A binder for this site on the NAD(P)-binding domain-containing protein from Nocardia had to reconcile two kinds of chemistry. The surface, made largely of loops, set the greasy side chains of Met133, Phe138, Met141 and Met177 among exposed backbone groups and the charges of Glu188 and Asp190. Covering the first without stranding the second was the problem. All structures and binding outcomes here came from computation, and none from experiment.

Target sequence: MRVLVIGATGDVGRGVVASCLKRGWTTVAAARTESTLADLAGKHNDPLLFTVPGSLHSEASAAELADAADLASASAVVVTVSGPWQPTPVAECGWNTVTEVFDKLLRPHVNAARVLLPRLSPGATYLAIGGGMADAVFPGMAPVSMVQAAQRNLVRAWSKENRDSGVKIRELLIAAMVNGRSTRAQAEPDWLTDVEIGERVAELLTDPDSNPGPVLTFSVKDRADA

Starting binder: RTLAEKIDEVASEGERMTDEEIRRIVEEFLALVERKIKAAPISESDRRILERELEDVGRVLREMFRSGEVDVKEIVQGMKSLYYAINYYRLS

Folding the sequences together gives this model.
Amino acid sequence: MRVLVIGATGDVGRGVVASCLKRGWTTVAAARTESTLADLAGKHNDPLLFTVPGSLHSEASAAELADAADLASASAVVVTVSGPWQPTPVAECGWNTVTEVFDKLLRPHVNAARVLLPRLSPGATYLAIGGGMADAVFPGMAPVSMVQAAQRNLVRAWSKENRDSGVKIRELLIAAMVNGRSTRAQAEPDWLTDVEIGERVAELLTDPDSNPGPVLTFSVKDRADA
Amino acid sequence: RTLAEKIDEVASEGERMTDEEIRRIVEEFLALVERKIKAAPISESDRRILERELEDVGRVLREMFRSGEVDVKEIVQGMKSLYYAINYYRLS
């Protein structure tokens, strides 16, 4: 297995990298900031871990990342995008604020569909990481909740269109709060850790046809407790 | 007995439960959310936002039990909203 992890230095991405390496897989960690990639590489000190600076924020950047990562040789691409959001009522957001959230959190998947998909080999999996606010709303989170719902529908539609290419289009929807690097101090027992999520990702990538897809939910009841 | 465990119990088994069984889990869940809101290290303005959300969601869920028109999916959605609300505001 050779796995490209985009957003590798984020709360979920770090767990995915760790779990892929634990399985002995060649792991390509991609993120925008070279220093955070270097820190990640230094913590693992693993000859199977490679780093590539890059992002999916534009079609040009996606093409550069695909070239640098040798995307045709990848068994899977895992994409986890996130960003800070301060709770803000919809009436205070304005259209520019909403579109900025979509540009940061949804556009990467559209760019992947246009630029990465043609470069993926048959048998590869594209796995997007989703969130449980696709099904839940509360005051102040509407743009993020909207993106999570939109991402799920994007994956559903893209998967249908792509039935015959040999590339699997999937989403793992994390139906709990994430206990990752930025949240660990505040986490509670019913948050899913980055490592737990990473192990679930590794399981899905080992046998991508065993699941009903295209969207799979991972919640507290699904934790590895056996 | 965590918030997420109560949500998952209703989501996975709620269609096989009686309305009273579901109501009991929901009331325990709402009580736990209330305790977490009171204890949270957040601003008073954020606490008021969460308290209003608890009141609003609680009203909708309790009305389902009074009317006898229990919708398990809608209950789970309301429970998830409160789970995310309290936990996200604790991070902000």
């Amino acid at each position: 297995m050779r796995v490209l992890v985009i957003g590798a230095t984020g709360d979920v991405g770090r767990g995915v990298v760790a779990s892929c390496l634990k399985r002995g897989w060649t792991t390509v960690a991609a993120a925008r900031t070279e220093s955070t990639l270097a820190d990640l590489a230094g913590k693992h000190n693993d000859p199977l871990l490679f780093t590539v600076p890059g992002s999916l924020h534009s079609e040009a950047s996606a093409a550069e990342l695909a070239d640098a990562a040798d995307l045709a040789s990848a068994s899977a691409v895992v994409v986890t995008v996130s960003g800070p959001w301060q709770p803000t009522p919809v009436a205070e957001c304005g259209w520019n604020t909403v579109t900025e959230v979509f540009d940061k959190l949804l556009r990467p998947h559209v760019n992947a569909a246009r630029v990465l998909l043609p470069r993926l080999s048959p048998g590869a999996t594209y796995l997007a990481i989703g969130g449980g606010m696709a099904d839940a709303v509360f005051p102040g989170m509407a743009p993020v909740s909207m993106v999570q719902a939109a991402q799920r529908n994007l994956v559903r539609a893209w998967s249908k269109e792509n039935r015959d290419s040999g590339v699997k289009i999937r989403e793992l929807l994390i139906a709990a709060m994430v206990n990752g690097r930025s949240t660990r101090a505040q986490a509670e027992p019913d948050w899913l850790t980055d490592v737990e999520i990473g192990e679930r990702v590794a399981e899905l990538l080992t046998d991508p046809d065993s699941n009903p897809g295209p969207v799979l939910t991972f919640s507290v009841k699904d934790r590895a407790d056996a | 007995r965590t918030l997420a465990e109560k949500i998952d119990e209703v989501a996975s088994e709620g269609e096989r439960m009686t309305d009273e069984e579901i109501r009991r889990i929901v009331e325990e869940f709402l009580a736990l959310v209330e305790r977490k809101i009171k204890a949270a290290p957040i601003s008073e303005s954020d606490r008021r936002i969460l308290e209003r959300e608890l009141e609003d969601v609680g009203r909708v869920l309790r009305e389902m039990f009074r009317s006898g028109e229990v919708d398990v999916k809608e209950i789970v959605q309301g429970m998830k909203s409160l789970y995310y609300a309290i936990n996200y505001y604790r991070l902000s």

The binder laid its fourth helix across the site, with support from the other three. Below, every edited residue is the binder's, and the partners it touches are the target's.

The first variant changed tyrosine 84 to methionine, alanine 85 to leucine and leucine 91 to tyrosine, all in helix 4. Tyr84 had lain against Gly132, Met133, Ala136, Phe138, Ala176 and Met177, hydrogen-bonding to the Ala176 backbone. Ala85 had touched Phe138, and Leu91 had met Met177, Thr183, Gln186 and Trp191. Predicted affinity fell far below that of the start, which remained the running best. No reliable complex emerged, so ring loss and crowding could not be told apart.

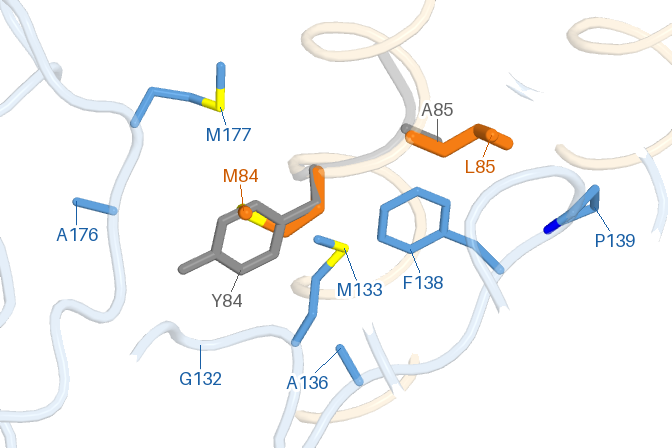
Tyrosine 84 to methionine and alanine 85 to leucine near target Phe138 and Met177, with old side chains gray, new ones orange and target residues blue. Only one of the repeated predictions is pictured each time, with dashes for its possible hydrogen bonds; the discussion ignores those that don't recur across predictions.

Next came alanine 4 to histidine, tyrosine 84 to tryptophan and leucine 91 to threonine. Ala4, in helix 1, had touched Asp190 and Val220, while the other two held their original contacts. The modelled binding was about the same, and the edits were dropped. His4 hydrogen-bonded to the Ala175 backbone, Thr91 lost Met177, and Trp84 kept the tyrosine's packing and added Ala175 without the hydrogen bond. That hollow apparently had room for a larger ring.

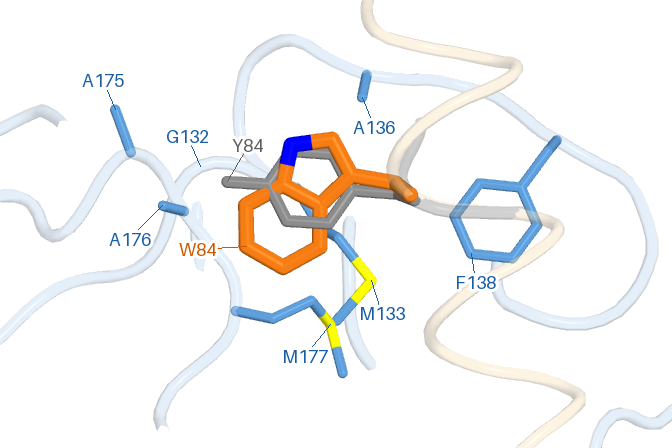
Tyrosine 84 to tryptophan among target Met133, Phe138, Ala175 and Met177.

Glutamine 77 to serine, tyrosine 84 to asparagine and arginine 90 to aspartate followed. Gln77 had hydrogen-bonded to the Asp135 backbone, Tyr84 had filled the hollow, and Arg90 had paired with Glu188 and the Gln186 backbone. The edits were predicted to impair binding severely, leaving no dependable placement. A small polar residue in a greasy hollow and an acid facing Glu188 were both plausible causes.

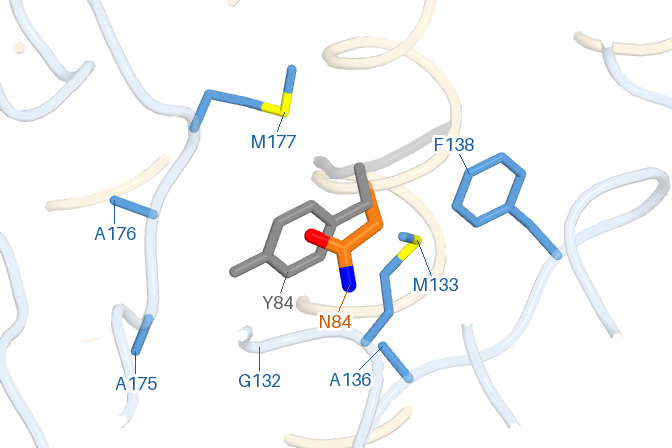
Tyrosine 84 to asparagine, laid onto the earlier design's pose, near target Met133, Phe138 and Met177.

Another variant combined leucine 3 to histidine, lysine 80 to leucine and asparagine 87 to valine. Leu3 had bonded to Asp190 through its backbone, Lys80 had grazed Ala136, and Asn87 had rested on Met177 and Trp191, hydrogen-bonding to the latter. The computed loss in affinity was large, with no trustworthy pose. Valine's branched side chain suits a helix poorly, though the other edits could have been responsible.

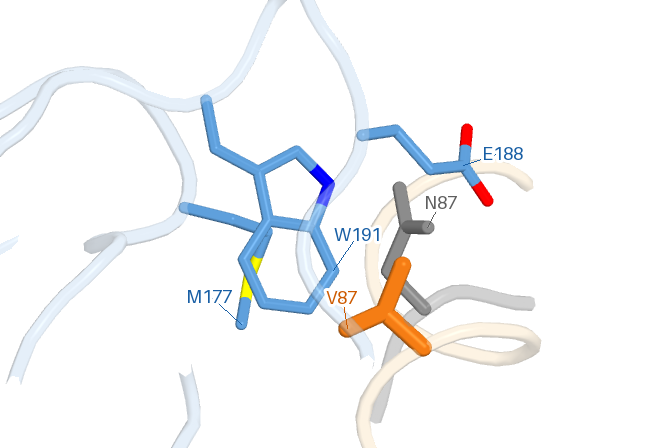
Asparagine 87 to valine beside target Met177, Glu188 and Trp191.

Alanine 4 to phenylalanine was tried with isoleucine 49 to valine and tyrosine 89 to isoleucine. Ala4 had sat by Asp190 and Val220, and Ile49, in helix 3, on Pro139. Tyr89 had touched Pro87 and Phe138 and bonded to the Pro139 backbone. The variant was expected to bind about as well as the running best and was not kept. Phe4 reached Ala175 and Ala176, Val49 let go of Pro139, and Ile89 retained only Phe138. Gains and losses may have cancelled.

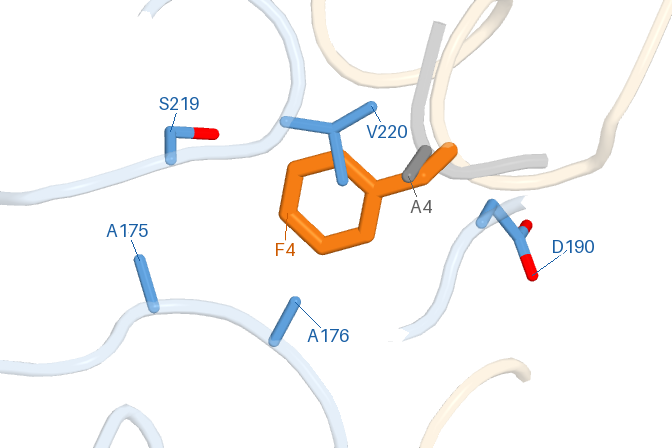
Alanine 4 to phenylalanine near target Ala175, Ala176, Asp190 and Val220.

Then came lysine 80 to arginine, serine 81 to alanine and tyrosine 84 to phenylalanine. Lys80 had only brushed Ala136, while Ser81 and Tyr84 had bonded to the backbones of Val137 and Ala176. Binding was predicted to improve, and this became the running best. Arg80 stayed marginal, Ala81 settled against Ala136, and Phe84 reached Ala175 while slipping off Met133. Shedding two hydroxyls may have eased burial, since polar groups give up water on binding, but no edit was isolated.

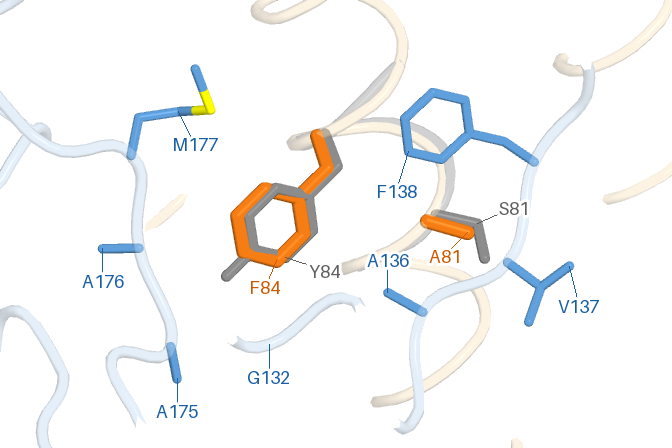
Tyrosine 84 to phenylalanine and serine 81 to alanine against target Ala136, Val137, Phe138 and Met177.

On that background, asparagine 87 to serine joined tyrosine 88 to phenylalanine and leucine 91 to serine. Asn87 had bonded to Trp191, Tyr88 had covered Met133, Phe138, Met141 and Met177, and Leu91 had met Thr183, Gln186 and Trp191. Modelled affinity dropped relative to the running best. Ser87 lost the hydrogen bond, Ser91 kept only Gln186, and Phe88 exchanged Met133 for Trp85 and Pro87. The serines probably left Trp191 too thinly covered.

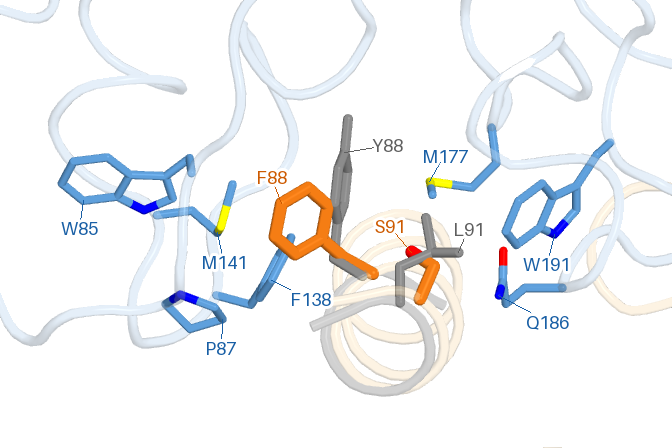
Tyrosine 88 to phenylalanine and leucine 91 to serine, with target Phe138, Met141, Gln186 and Trp191.

The next edits were arginine 80 to leucine, phenylalanine 84 to isoleucine and alanine 85 to phenylalanine. Arg80 had skimmed Ala136 and Ala175, Phe84 had spanned the hollow, and Ala85 had abutted Phe138. The prediction was for much weaker binding. Leu80 met Gly132 and Ala175, but Ile84 lost Ala136 and the stretch from Ala175 to Met177. Phe85 pressed on Phe138 and Pro139, while the binder's Tyr88 left Phe138 and its Asn87 lost the Trp191 bond. An underfilled hollow with added bulk beside it may have shifted the helix.

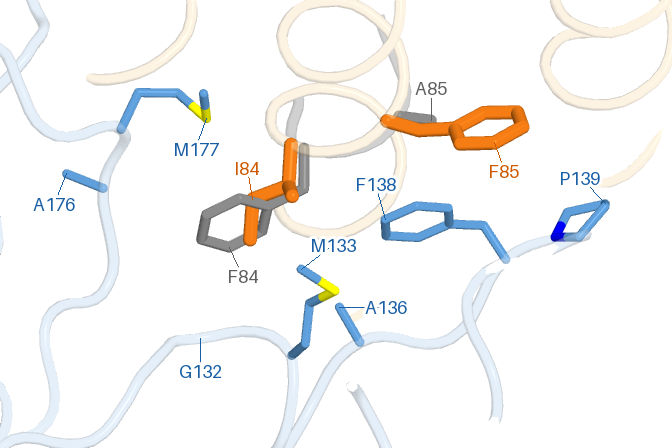
Phenylalanine 84 to isoleucine and alanine 85 to phenylalanine near target Met133, Phe138 and Pro139.

Glutamate 53 to methionine came with tyrosine 83 to histidine and arginine 90 to leucine. Glu53 had lain on Phe138 and Pro139, Tyr83 had bonded to the backbones of Met177 and Asp190, and Arg90 had formed the Glu188 salt bridge. These edits cost a great deal of computed affinity, and the docking became uncertain. Leucine could not pair with Glu188, and histidine was probably too short to bridge both backbone sites.

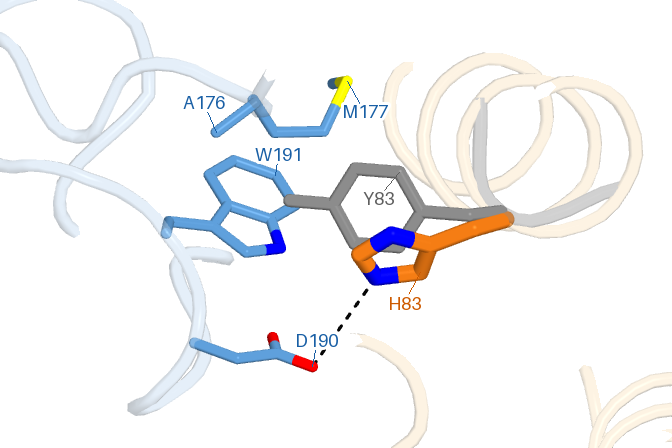
Tyrosine 83 to histidine beside target Ala176, Met177, Asp190 and Trp191.

A further variant carried lysine 6 to methionine, glutamine 77 to asparagine and tyrosine 88 to isoleucine. Lys6 had no lasting partner, Gln77 by now only grazed Asp135 and Ala136, and Tyr88 covered Phe138 and the three methionines. It showed a predicted gain in affinity and became the running best. Each new residue had the same partners, or lack of them, as before, so contacts did not explain the gain. Isoleucine may simply have suited that nonpolar patch.

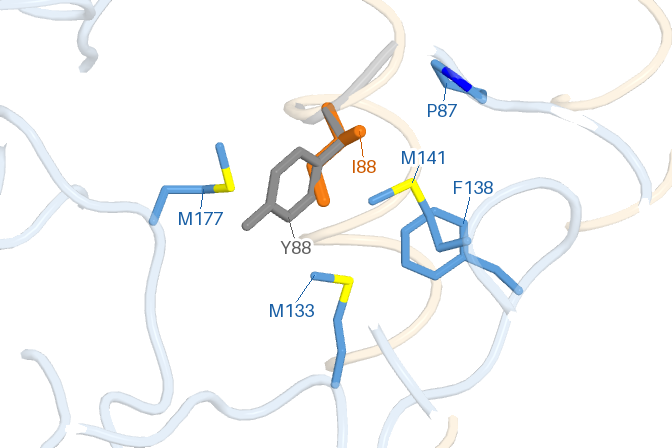
Tyrosine 88 to isoleucine against target Met133, Phe138, Met141 and Met177.

From there, tyrosine 83 to phenylalanine was combined with alanine 85 to leucine and asparagine 87 to lysine. Tyr83 and Asn87 had supplied hydrogen bonds around Met177, Asp190 and Trp191, and Ala85 had touched Phe138. The model indicated far poorer binding and gave no credible complex. Losing the hydroxyl, crowding Phe138 and burying a charge could each have contributed.

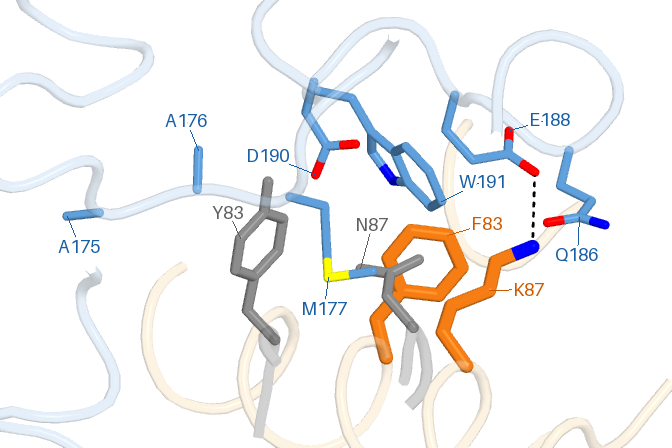
Asparagine 87 to lysine and tyrosine 83 to phenylalanine near target Met177, Asp190 and Trp191.

Serine 12 to tryptophan, lysine 36 to tyrosine and asparagine 87 to phenylalanine came next. Ser12 had touched Lys221, Lys36 had reached from helix 2 to pair with Glu188, and Asn87 had bonded to Trp191. Predicted binding was essentially unchanged, and the running best stood. Trp12 stayed on Lys221, Tyr36 hydrogen-bonded to Glu188, and Phe87 lay against Met177, Glu188 and Trp191. Several Asp190 contacts went, while the binder's Thr2 gained a bond to it and its Glu13 paired with Lys221. Ring packing may have replaced the asparagine's hydrogen bond.

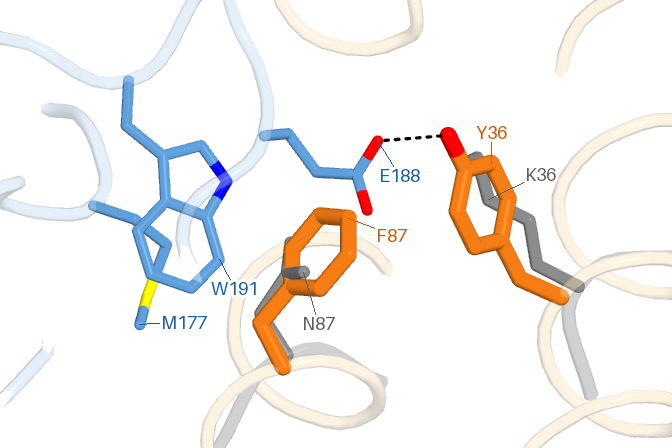
Asparagine 87 to phenylalanine and lysine 36 to tyrosine beside target Met177, Glu188 and Trp191.

Lysine 36 to asparagine was then tested with isoleucine 49 to tyrosine and asparagine 87 to isoleucine. The old residues had engaged Glu188, Pro139 and the Met177–Trp191 pair, respectively. Computed affinity fell steeply, and no convincing pose remained. Asparagine may have fallen short of Glu188, and isoleucine, like valine, offered neither a hydrogen bond nor a flat ring at position 87.

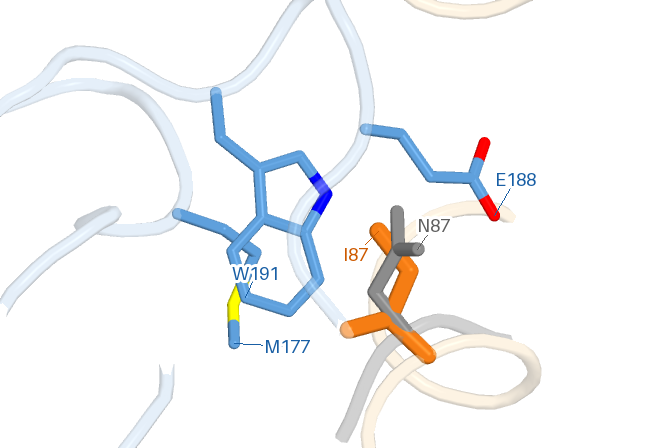
Asparagine 87 to isoleucine near target Met177, Glu188 and Trp191.

Leucine 3 to proline accompanied isoleucine 49 to lysine and asparagine 77 to glycine. Leu3 had bonded through its backbone to Asp190, Ile49 had touched Pro139, and Asn77 had skirted Asp135 and Ala136. The variant was expected to bind less well. Pro3, lacking an amide hydrogen, lost the bond, Lys49 found no partner, and Gly77 stayed peripheral. The binder's Ala81 and Phe84 both left Ala136, perhaps because glycine loosened helix 4.

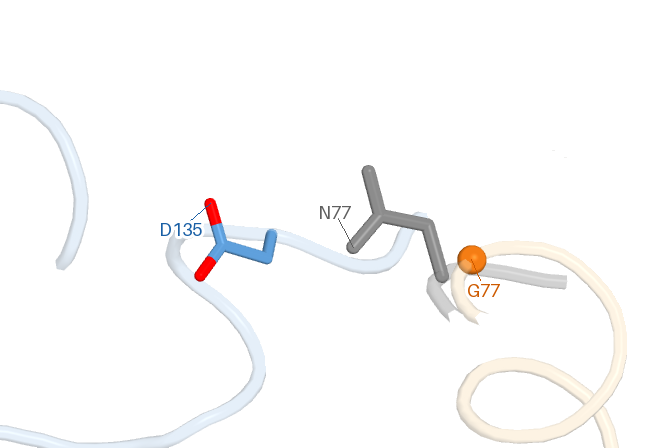
Asparagine 77 to glycine beside target Asp135.

Another variant changed alanine 81 to glutamate, phenylalanine 84 to tyrosine and isoleucine 88 to phenylalanine. Ala81 had rested on Ala136, Phe84 had filled the hollow, and Ile88 had covered Phe138 and the methionines. The edits were predicted to impair binding. Glu81 bonded to the Val137 backbone, Tyr84 bonded to those of Ile174 and Ala176, and Phe88 kept isoleucine's partners. However, the binder's Asp8 lost its bonds to Ser219 and Val220, and its Ser12 left Lys221. The central hydrogen bonds apparently did not repay that loosening of helix 1 or the burial of polar groups.

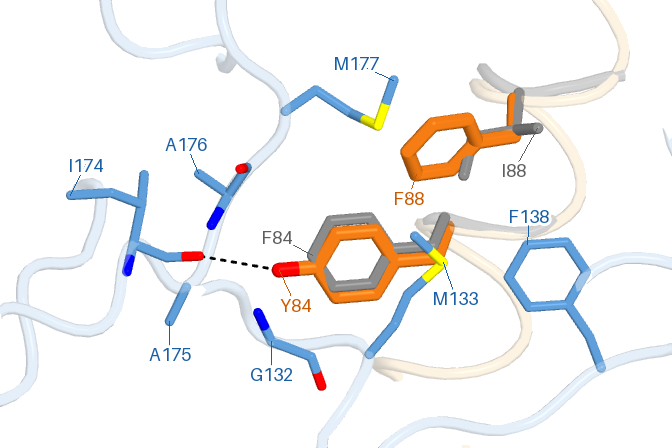
Phenylalanine 84 to tyrosine and isoleucine 88 to phenylalanine among target Met133, Phe138, Ile174 and Ala176.

The best design overall therefore carried Met6, Asn77, Arg80, Ala81, Phe84 and Ile88. It had a confidently modelled interface and was predicted to bind better than the start.

Final binder: RTLAEMIDEVASEGERMTDEEIRRIVEEFLALVERKIKAAPISESDRRILERELEDVGRVLREMFRSGEVDVKEIVNGMRALYFAINIYRLS

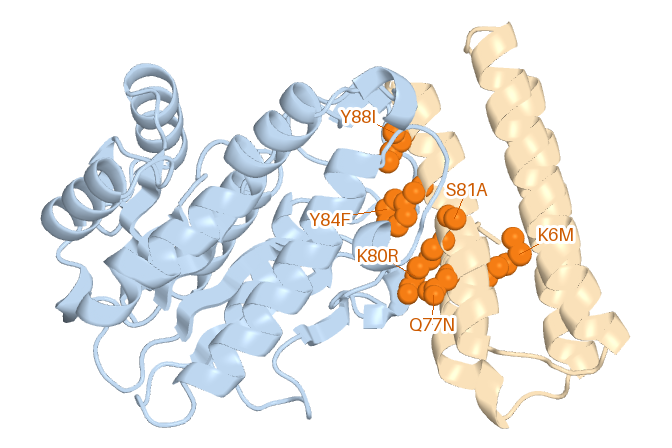
The whole final complex, with the target pale blue, the binder pale orange and side chains that differ from the start as orange spheres.

Although edits always came in groups, the predictions favored a nonpolar center on helix 4. That meant an aromatic ring at binder position 84, best seen with phenylalanine, isoleucine at 88 over the target's Phe138 and methionines, and small alanines at 81 and 85. Around it they favored keeping the binder's Tyr83 for backbone hydrogen bonds, Arg90 for target Glu188, and Asn87 and Leu91 against target Trp191, with phenylalanine tolerated at 87. Helix 1 was best left anchored to the target's Asp190 and Ser219 to Lys221. The things to avoid, on these predictions, were a nonaromatic residue at 84, bulk at 85, valine, isoleucine or lysine at 87, and loss of the positive charge at 90.